Engineer: The target is DNA ligase (ATP) from Mycolicibacterium: MRATTEAVIVGAFAGHRGEVGTLVLAAHDEAGQLVLLGQVGTGFSGAERRRLATLLAGTEVSAPPVAVGASMSGVQWFKPRYVGEVAYREYHAGKGLRHASWKGLRSEPASGVCLPRDAGAAPG

The starting minibinder is: GLARFLRETRAEIRRNRGDPARLQRVIARRLEEIAAAARAETDANYRDFLREMAERGGEALEDVKRDPSALARAAAVLEHDLTMLLDDLAWPNS

The predicted pose of the binder on its target:
């Protein structure tokens, strides 16, 4: 049993044949800032990757809509509009999602998408 | 193990970036090995990742037959996928 979370698509690496490759994902922190959540590279059909490429093509931006610690070369960035669902094993801030698998687009508004529990955080 | 195989695969692709004919042969062979690794893998997420990587890579090599300029992208996509899986395997409780 793996957890799931909603995630905002903010970028993608190029794939083959006009498909998206790995997606770069974001969510809002407690302060309401959109921050990097992780990446997802599996769980897509080829048809899904092509559909996503078409959908996202109209939302391209030149600068990342999230703070990235180091430059992520090779990423095409997008307006934070589209939301999907990913399954994962754990989330650690600064590291991302472990064992992420794409579960599909969702119709929820991007503004309501929040970070899942940080499994690496120590409260005290 | 899997991490060593993935690192060696990425290194071989990188070493051959300047020799298109050799690079194409290296990728074809490594994709077969990735498919075999997928069949041997017991973790469903890693198995699915490896299988999809091999399938997409194979499709990309078919495109190279029609358009040799596609080889650079095929190598870059495969190298990125290998890096992503290596990063996942590096988690403390892997």
């Amino acid at each position: 049993m793996r957890a799931t979370t909603e995630a905002v698509i903010v970028g993608a690496f190029a794939g083959h044949r006009g498909e998206v490759g790995t997606l770069v994902l974001a969510a809002h922190d407690e302060a309401g800032q959109l921050v990097l959540l992780g990446q997802v590279g599996t769980g897509f059909s080829g048809a899904e990757r092509r559909r996503l490429a078409t959908l996202l093509a109209g939302t391209e931006v030149s600068a990342p809509p999230v703070a990235v610690g180091a430059s992520m070369s090779g990423v095409q960035w997008f307006k934070p509009r589209y939301v999907g669902e990913v399954a994962y094993r754990e989330y650690h801030a600064g590291k991302g999602l472990r064992h992420a698998s794409w579960k599909g687009l969702r119709s929820e508004p991007a503004s309501g998408v929040c970070l899942p529990r940080d499994a690496g955080a120590a409260p005290g | 193990g899997l991490a060593r195989f993935l690192r060696e695969t990425r290194a071989e692709i990188r070493r051959n970036r300047g020799d298109p004919a050799r690079l194409q042969r290296v990728i074809a062979r490594r994709l077969e090995e990735i498919a075999a690794a997928a069949r041997a893998e017991t973790d469903a997420n890693y198995r699915d990742f490896l299988r999809e990587m091999a399938e997409r890579g194979g499709e990309a090599l078919e495109d190279v037959k029609r358009d040799p300029s596609a080889l650079a992208r095929a190598a870059a996509v495969l190298e990125h996928d290998l890096t992503m899986l290596l990063d996942d395997l590096a988690w403390p409780n892997s």

Analyst: All structures and binding changes here are computational predictions, not observations.

Engineer: What do the binder mutations p.Ala60Leu in helix 3 and p.His80Gln in helix 4 do?

Analyst: Together they are expected to reduce affinity. Leu60 still rests against target His16 and adds a backbone hydrogen bond to it. Gln80 stays on target Phe13 but moves its hydrogen bond from Thr22 to Gln39. These contacts don't explain the decline. The starting design remains the template, the best so far, on which each step builds.

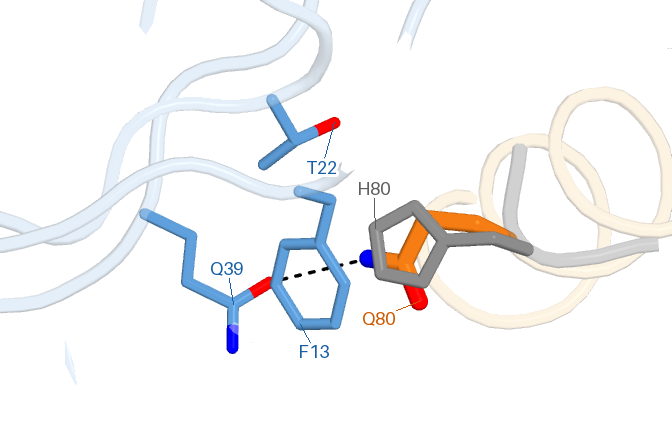
Binder p.His80Gln by target Phe13, Thr22 and Gln39, with the old side chain gray, the new one orange and target residues blue. Only one of the repeated predictions is pictured each time, with dashes for its possible hydrogen bonds; the text follows the consensus of the predictions, so the two can differ.

Engineer: What about p.Asp48Thr in helix 3 with p.His80Arg?

Analyst: This pair is expected to enhance affinity, and both enter the template. Thr48, like the aspartate, only grazes target Thr42. Arg80 lies against target Phe13 and hydrogen-bonds to Gln39 instead of Thr22. Arginine's flat, charged tip may suit the aromatic ring, but glutamine has the same partners, and neither mutation is tested alone.

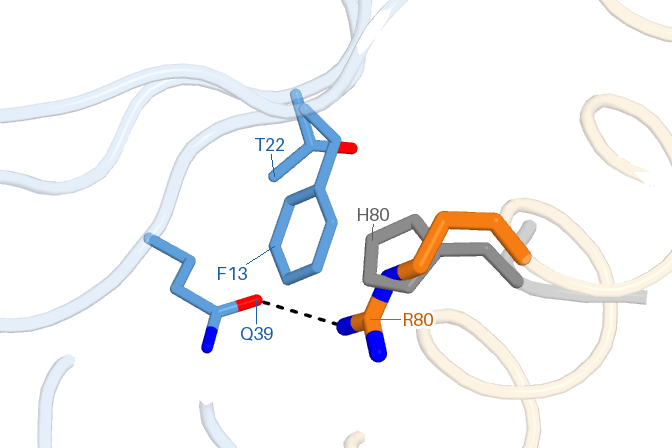
Binder p.His80Arg beside target Phe13, Thr22 and Gln39.

Engineer: And p.Asn45Tyr, in helix 3?

Analyst: Enhanced affinity is expected, so Tyr45 is carried forward. The asparagine leans only on target His99, whereas tyrosine reaches Thr42 too. The larger ring probably helps by covering both.

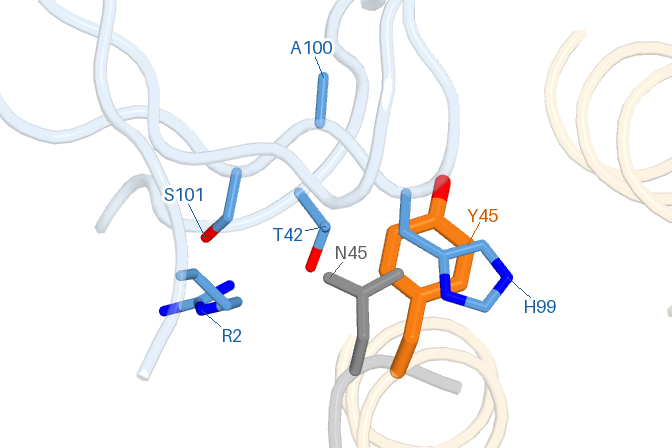
Binder p.Asn45Tyr near target Arg2, Thr42 and His99.

Engineer: How does p.Tyr45Phe compare?

Analyst: Predicted affinity is essentially unchanged, and the template keeps tyrosine. Phenylalanine covers the same target residues, Thr42 and His99, suggesting that the ring matters more than its hydroxyl.

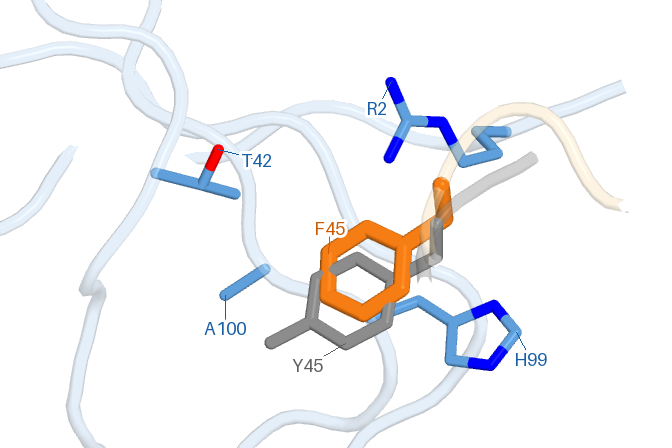
Binder p.Tyr45Phe near target Arg2, Thr42 and His99.

Engineer: The next step combines p.Ala74Met, p.Met84Phe and p.Asp88Thr in helix 4. What follows?

Analyst: They are expected to enhance affinity, and all three join the template. Met74 settles against target His16, which alanine hardly reaches. Phe84 touches only target Gln39, where methionine also meets Thr22, Val40 and Gly41, and Thr88 gives up aspartate's hydrogen bond to target His99. Elsewhere, binder Glu52 gains a salt bridge to target Arg49. Better cover of His16 may offset the losses, but no single mutation can be credited.

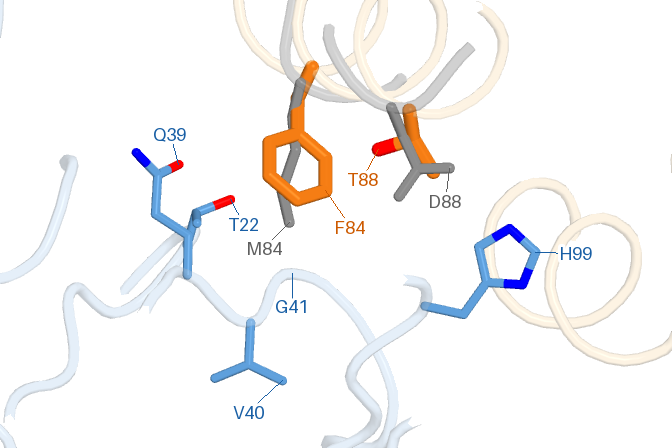
Binder p.Met84Phe and p.Asp88Thr with target Thr22, Gln39, Val40, Gly41 and His99.

Engineer: What comes of p.Phe49Glu and p.Arg56Tyr in helix 3, plus p.Arg80Tyr?

Analyst: A large reduction in affinity is expected, so the template stands. Glu49 keeps target Thr42 but loses the ring's contact with Gly41. Tyr56 lies against target His16 and Arg49, without arginine's salt bridge to Glu19. Tyr80 retains target Phe13, adds Thr22, and hydrogen-bonds to Gln39 in place of the Ala14 backbone. Losing the salt bridge or putting a charge where a nonpolar ring sits could each be costly.

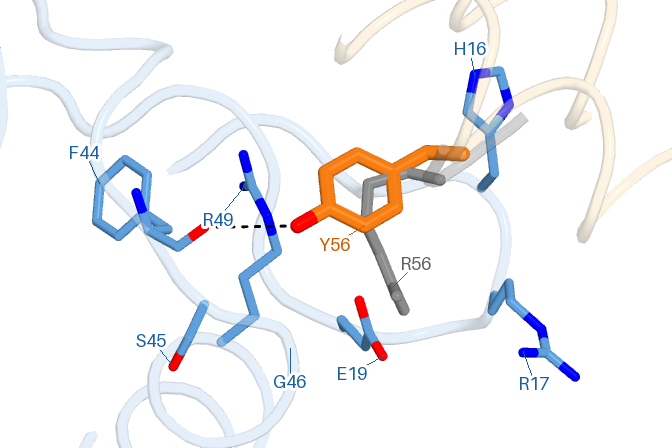
Binder p.Arg56Tyr among target His16, Arg17, Glu19, Gly46 and Arg49.

Engineer: How about p.Gly57Gln and p.Asp63Trp in helix 3, with p.Val77Gln in helix 4?

Analyst: These are expected to reduce affinity sharply, and none is kept. Gly57 skims target His16, while Gln57 finds no lasting partner. Trp63 stays against target Arg17 but cannot form aspartate's salt bridge. Val77 fits against target Gly15 and His16, whereas Gln77 merely brushes Ala14 and Gly15. Binder Arg56 also loses its bridge to target Glu19. This stretch of the target may favor compact side chains.

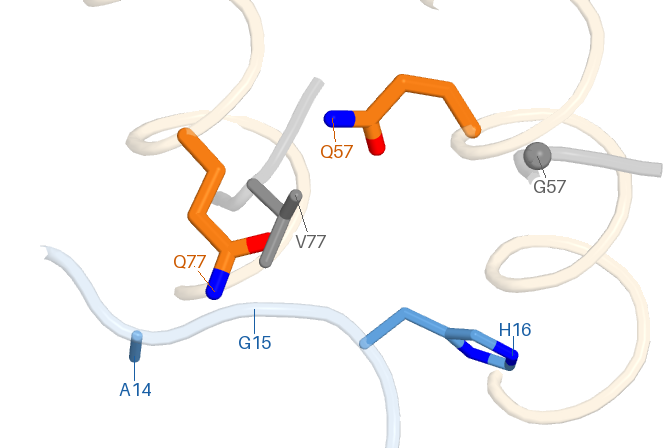
Binder p.Val77Gln and p.Gly57Gln by target Ala14, Gly15 and His16.

Engineer: What if p.Asp63Trp comes with p.Trp91Gln, in helix 4?

Analyst: Affinity is expected to hold about level, and the template is unchanged. Binder positions 63 and 59 both lose salt bridges to target Arg17. Trp91 spreads across target His92 and Lys95 through Arg98, while Gln91 holds only Arg98, partly through a backbone hydrogen bond. New contacts may compensate: binder Asp43 pairs with target Arg89, and binder Thr88 engages target Arg98 and His99. The result hints that the previous step's loss owes more to position 57 or 77 than to 63.

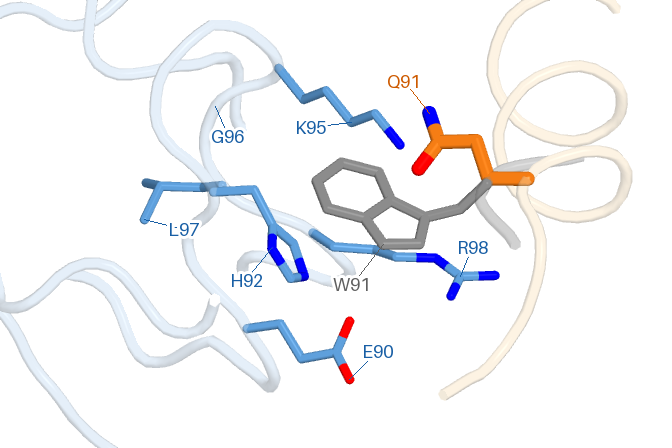
Binder p.Trp91Gln with target Glu90, His92 and Lys95 through Arg98.

Engineer: What happens with p.Tyr45Gly and p.Arg56Gly?

Analyst: Expected affinity falls steeply, and both are discarded. No reliable bound arrangement emerges, so the new contacts are unknown. Glycine removes the ring that covers target Thr42 and His99, along with the arginine that meets target Glu19 and Gly46. Its flexibility may also destabilize helix 3.

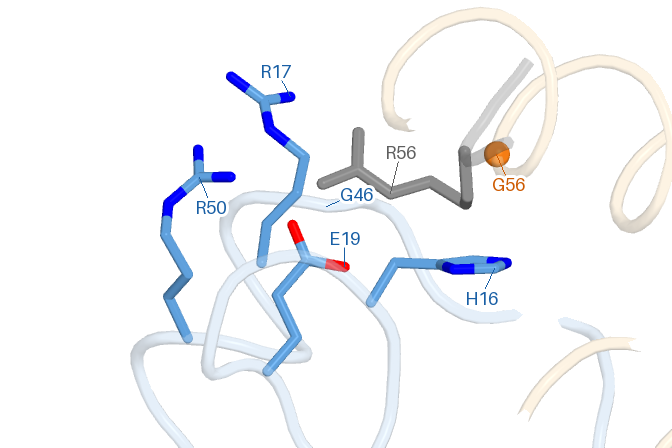
Binder p.Arg56Gly with target His16, Arg17, Glu19, Gly46 and Arg50.

Engineer: And p.Glu52Asn with p.Arg56His, both in helix 3?

Analyst: They are expected to reduce affinity greatly, leaving the template as it is. Asn52 preserves a hydrogen bond to target Thr42, but loses glutamate's packing there, its bond to the Gly43 backbone and its salt bridge to Arg49. His56 makes only glancing contacts and no bridge to target Glu19. Although Arg56 sits near the target's positive Arg17, Arg49 and Arg50, relieving that repulsion apparently cannot make up for the pair's lost reach and charge pairing.

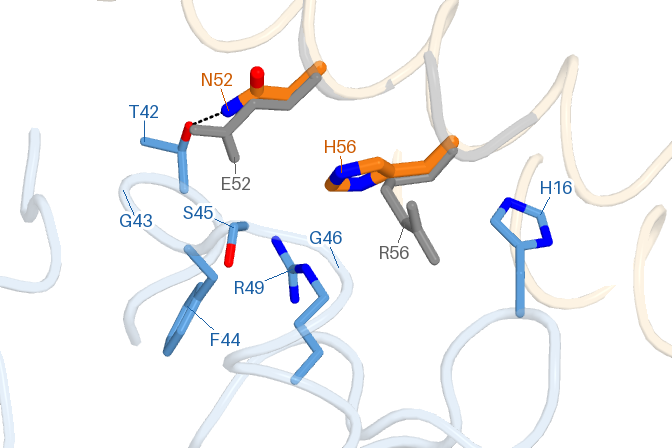
Binder p.Arg56His and p.Glu52Asn near target His16, Thr42, Gly43, Gly46 and Arg49.

Engineer: What does p.Tyr45Arg do alone?

Analyst: It is expected to reduce affinity substantially, so tyrosine stays. Arg45 touches and hydrogen-bonds to target His99, but leaves Thr42 and comes close to the positive Arg89. Repulsion and lost packing are plausible causes, consistent with both neutral rings faring better here than asparagine or arginine.

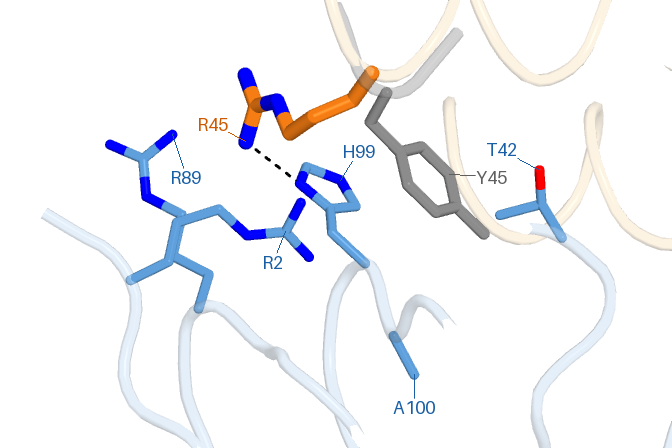
Binder p.Tyr45Arg among target Arg2, Thr42, Arg89 and His99.

Engineer: Where does a step with p.Met74Ser and p.Trp91Asp lead?

Analyst: To much lower predicted affinity, and neither is adopted. The binder cannot be placed with confidence. Serine presumably gives up methionine's cover of target His16, and aspartate lacks tryptophan's broad face for target His92 and Lys95 through Arg98. Since glutamine at 91 is tolerated in another combination, losing tryptophan may not be the whole explanation.

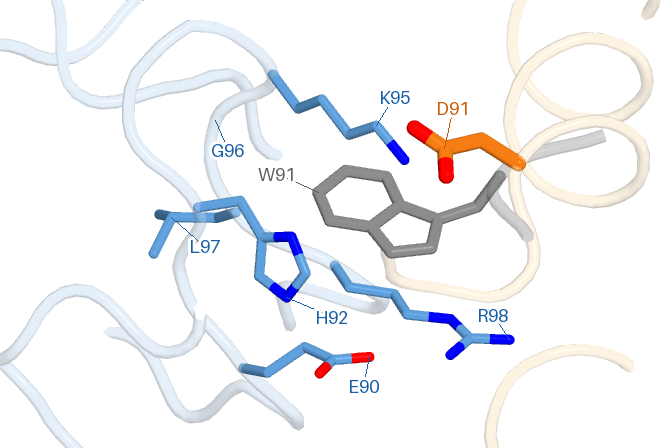
Binder p.Trp91Asp, overlaid on the template's pose, with target Glu90, His92 and Lys95 through Arg98.

Engineer: How do p.Val77Leu and p.Asp81Gln, in helix 4, fare?

Analyst: Strongly reduced affinity is expected, and the template stays. Leu77 meets target Gly15 and His16 just as valine does, and Gln81 loses only a faint touch on target Thr22. Elsewhere, binder Arg66 approaches the like-charged target Arg17, and binder Trp91 loses its backbone hydrogen bond to target Lys95. Leucine's bulk might shift the helix, but the local contacts don't account for so large a drop.

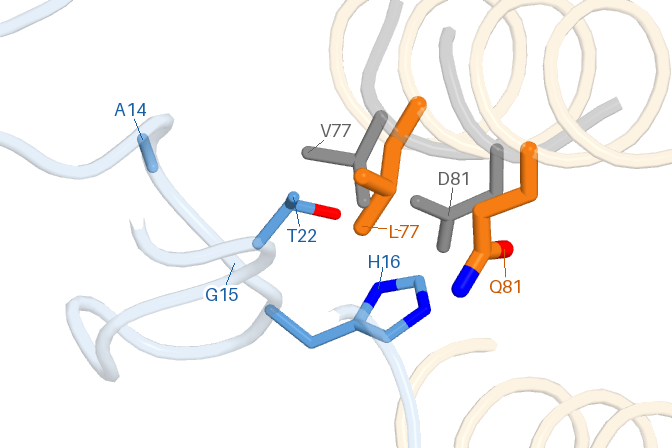
Binder p.Val77Leu and p.Asp81Gln beside target Ala14, Gly15, His16 and Thr22.

Engineer: What about p.Phe49Gln, p.Gly57Leu and p.Phe84Met?

Analyst: The combination is expected to reduce affinity markedly and is set aside. Gln49 touches and hydrogen-bonds to target Thr42 but leaves Gly41. Leu57 has no stable target contact, and Met84 regains target Thr22 alongside Gln39. Binder Leu78 also comes off target His16. Every replacement of Phe49 or Gly57 so far accompanies a large loss, which suggests both matter, though neither is changed alone.

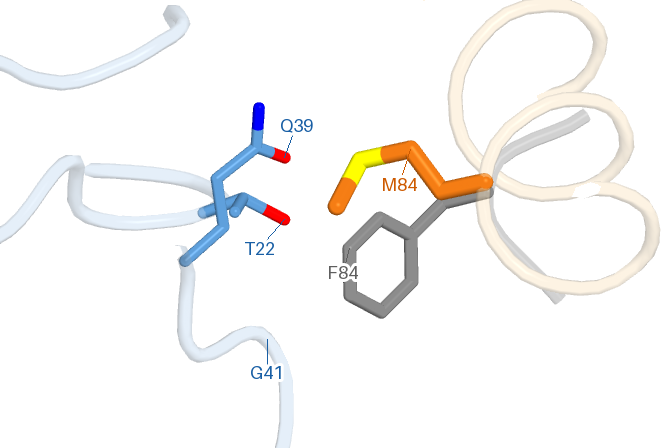
Binder p.Phe84Met by target Thr22, Gln39 and Gly41.

Engineer: And p.Arg80Met together with p.Phe84Glu?

Analyst: That step is expected to reduce affinity, so it isn't carried forward. Met80 remains on target Phe13 without arginine's hydrogen bond to the Ala14 backbone. Glu84 trades packing on target Gln39 for hydrogen bonds to Thr22 and the Gly41 backbone. Those bonds may not repay the cost of stripping water from a carboxylate.

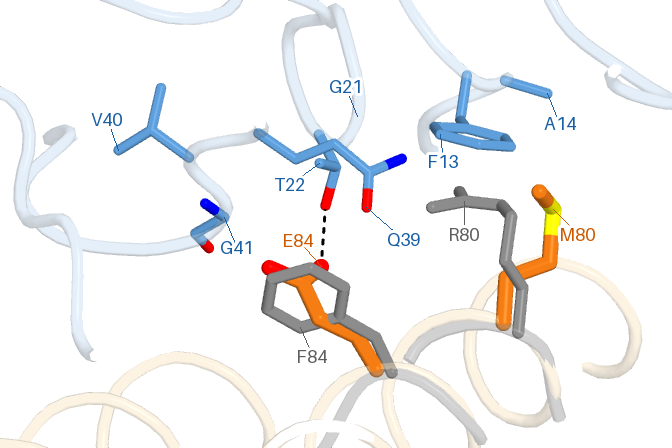
Binder p.Arg80Met and p.Phe84Glu with target Phe13, Ala14, Thr22, Gln39 and Gly41.

Engineer: What is the effect of p.Glu59Ala and p.Asp63Glu in helix 3, with p.Arg73Tyr in helix 4?

Analyst: No appreciable change in affinity is expected, and the template is retained. Ala59 loses a salt bridge to target Arg17 but also escapes the like charge of Glu19. Glu63 maintains its position's bridge to Arg17, and binder Asp67 adds one. Tyr73 keeps the hydrogen bond to the target's Gly15 backbone while lying across Gly15, His16 and Arg17. Gains and losses appear to cancel.

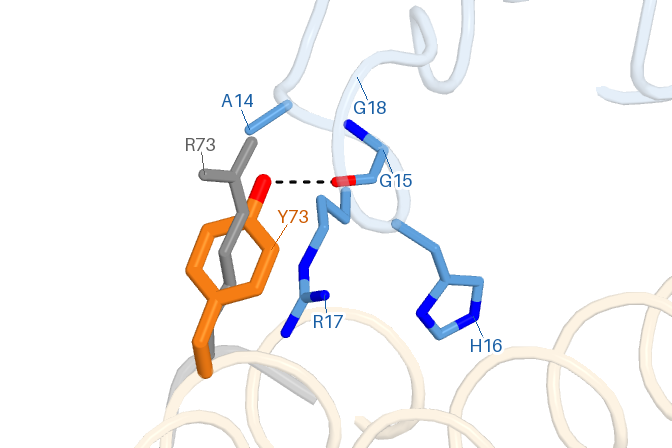
Binder p.Arg73Tyr along target Ala14 through Gly18.

Engineer: Which design is best overall?

Analyst: The template carrying p.Asn45Tyr, p.Asp48Thr, p.Ala74Met, p.His80Arg, p.Met84Phe and p.Asp88Thr. Its modelled interface is confident, and its expected affinity is far above the starting design's. Its sequence is: GLARFLRETRAEIRRNRGDPARLQRVIARRLEEIAAAARAETDAYYRTFLREMAERGGEALEDVKRDPSALARMAAVLERDLTFLLDTLAWPNS

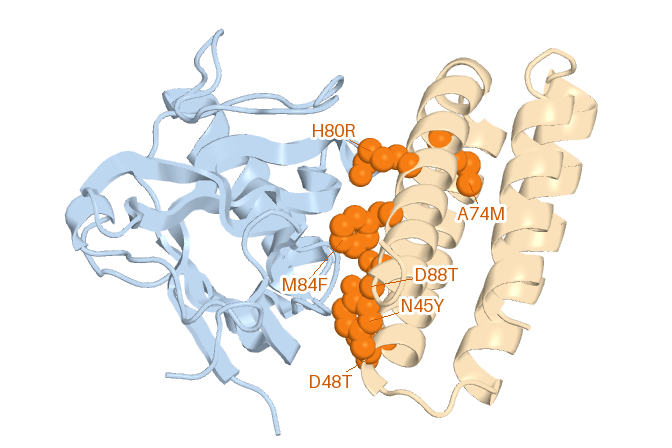
The whole final complex, with the target pale blue, the binder pale orange and side chains that differ from the start as orange spheres.

Engineer: What does this target want from a binder?

Analyst: On binder helix 3, the predictions most clearly favor a neutral aromatic ring at 45, spanning target Thr42 and His99. The other preferences come from combined mutations and are less certain: Phe49 over target Gly41 and Thr42, Glu52 reaching target Thr42, Gly43 and Arg49, and Arg56 paired with target Glu19.

On helix 4, they favor nonpolar Met74 and compact Val77 around target His16, Arg80 against target Phe13 and the Ala14 backbone, and Phe84 on target Gln39. Binder Trp91 covers target His92 and Lys95 through Arg98, though glutamine is tolerated in one pairing. The binder's acidic residues facing target Arg17 also appear adjustable.

The predictions argue against arginine at binder position 45 and, more tentatively, against glycines at 45 and 56, polar replacements at 49, shorter side chains at 52 and 56, added bulk at 57 or 77, and acids at 84 or 91. A new hydrogen bond is no assurance of higher predicted affinity when it costs existing packing.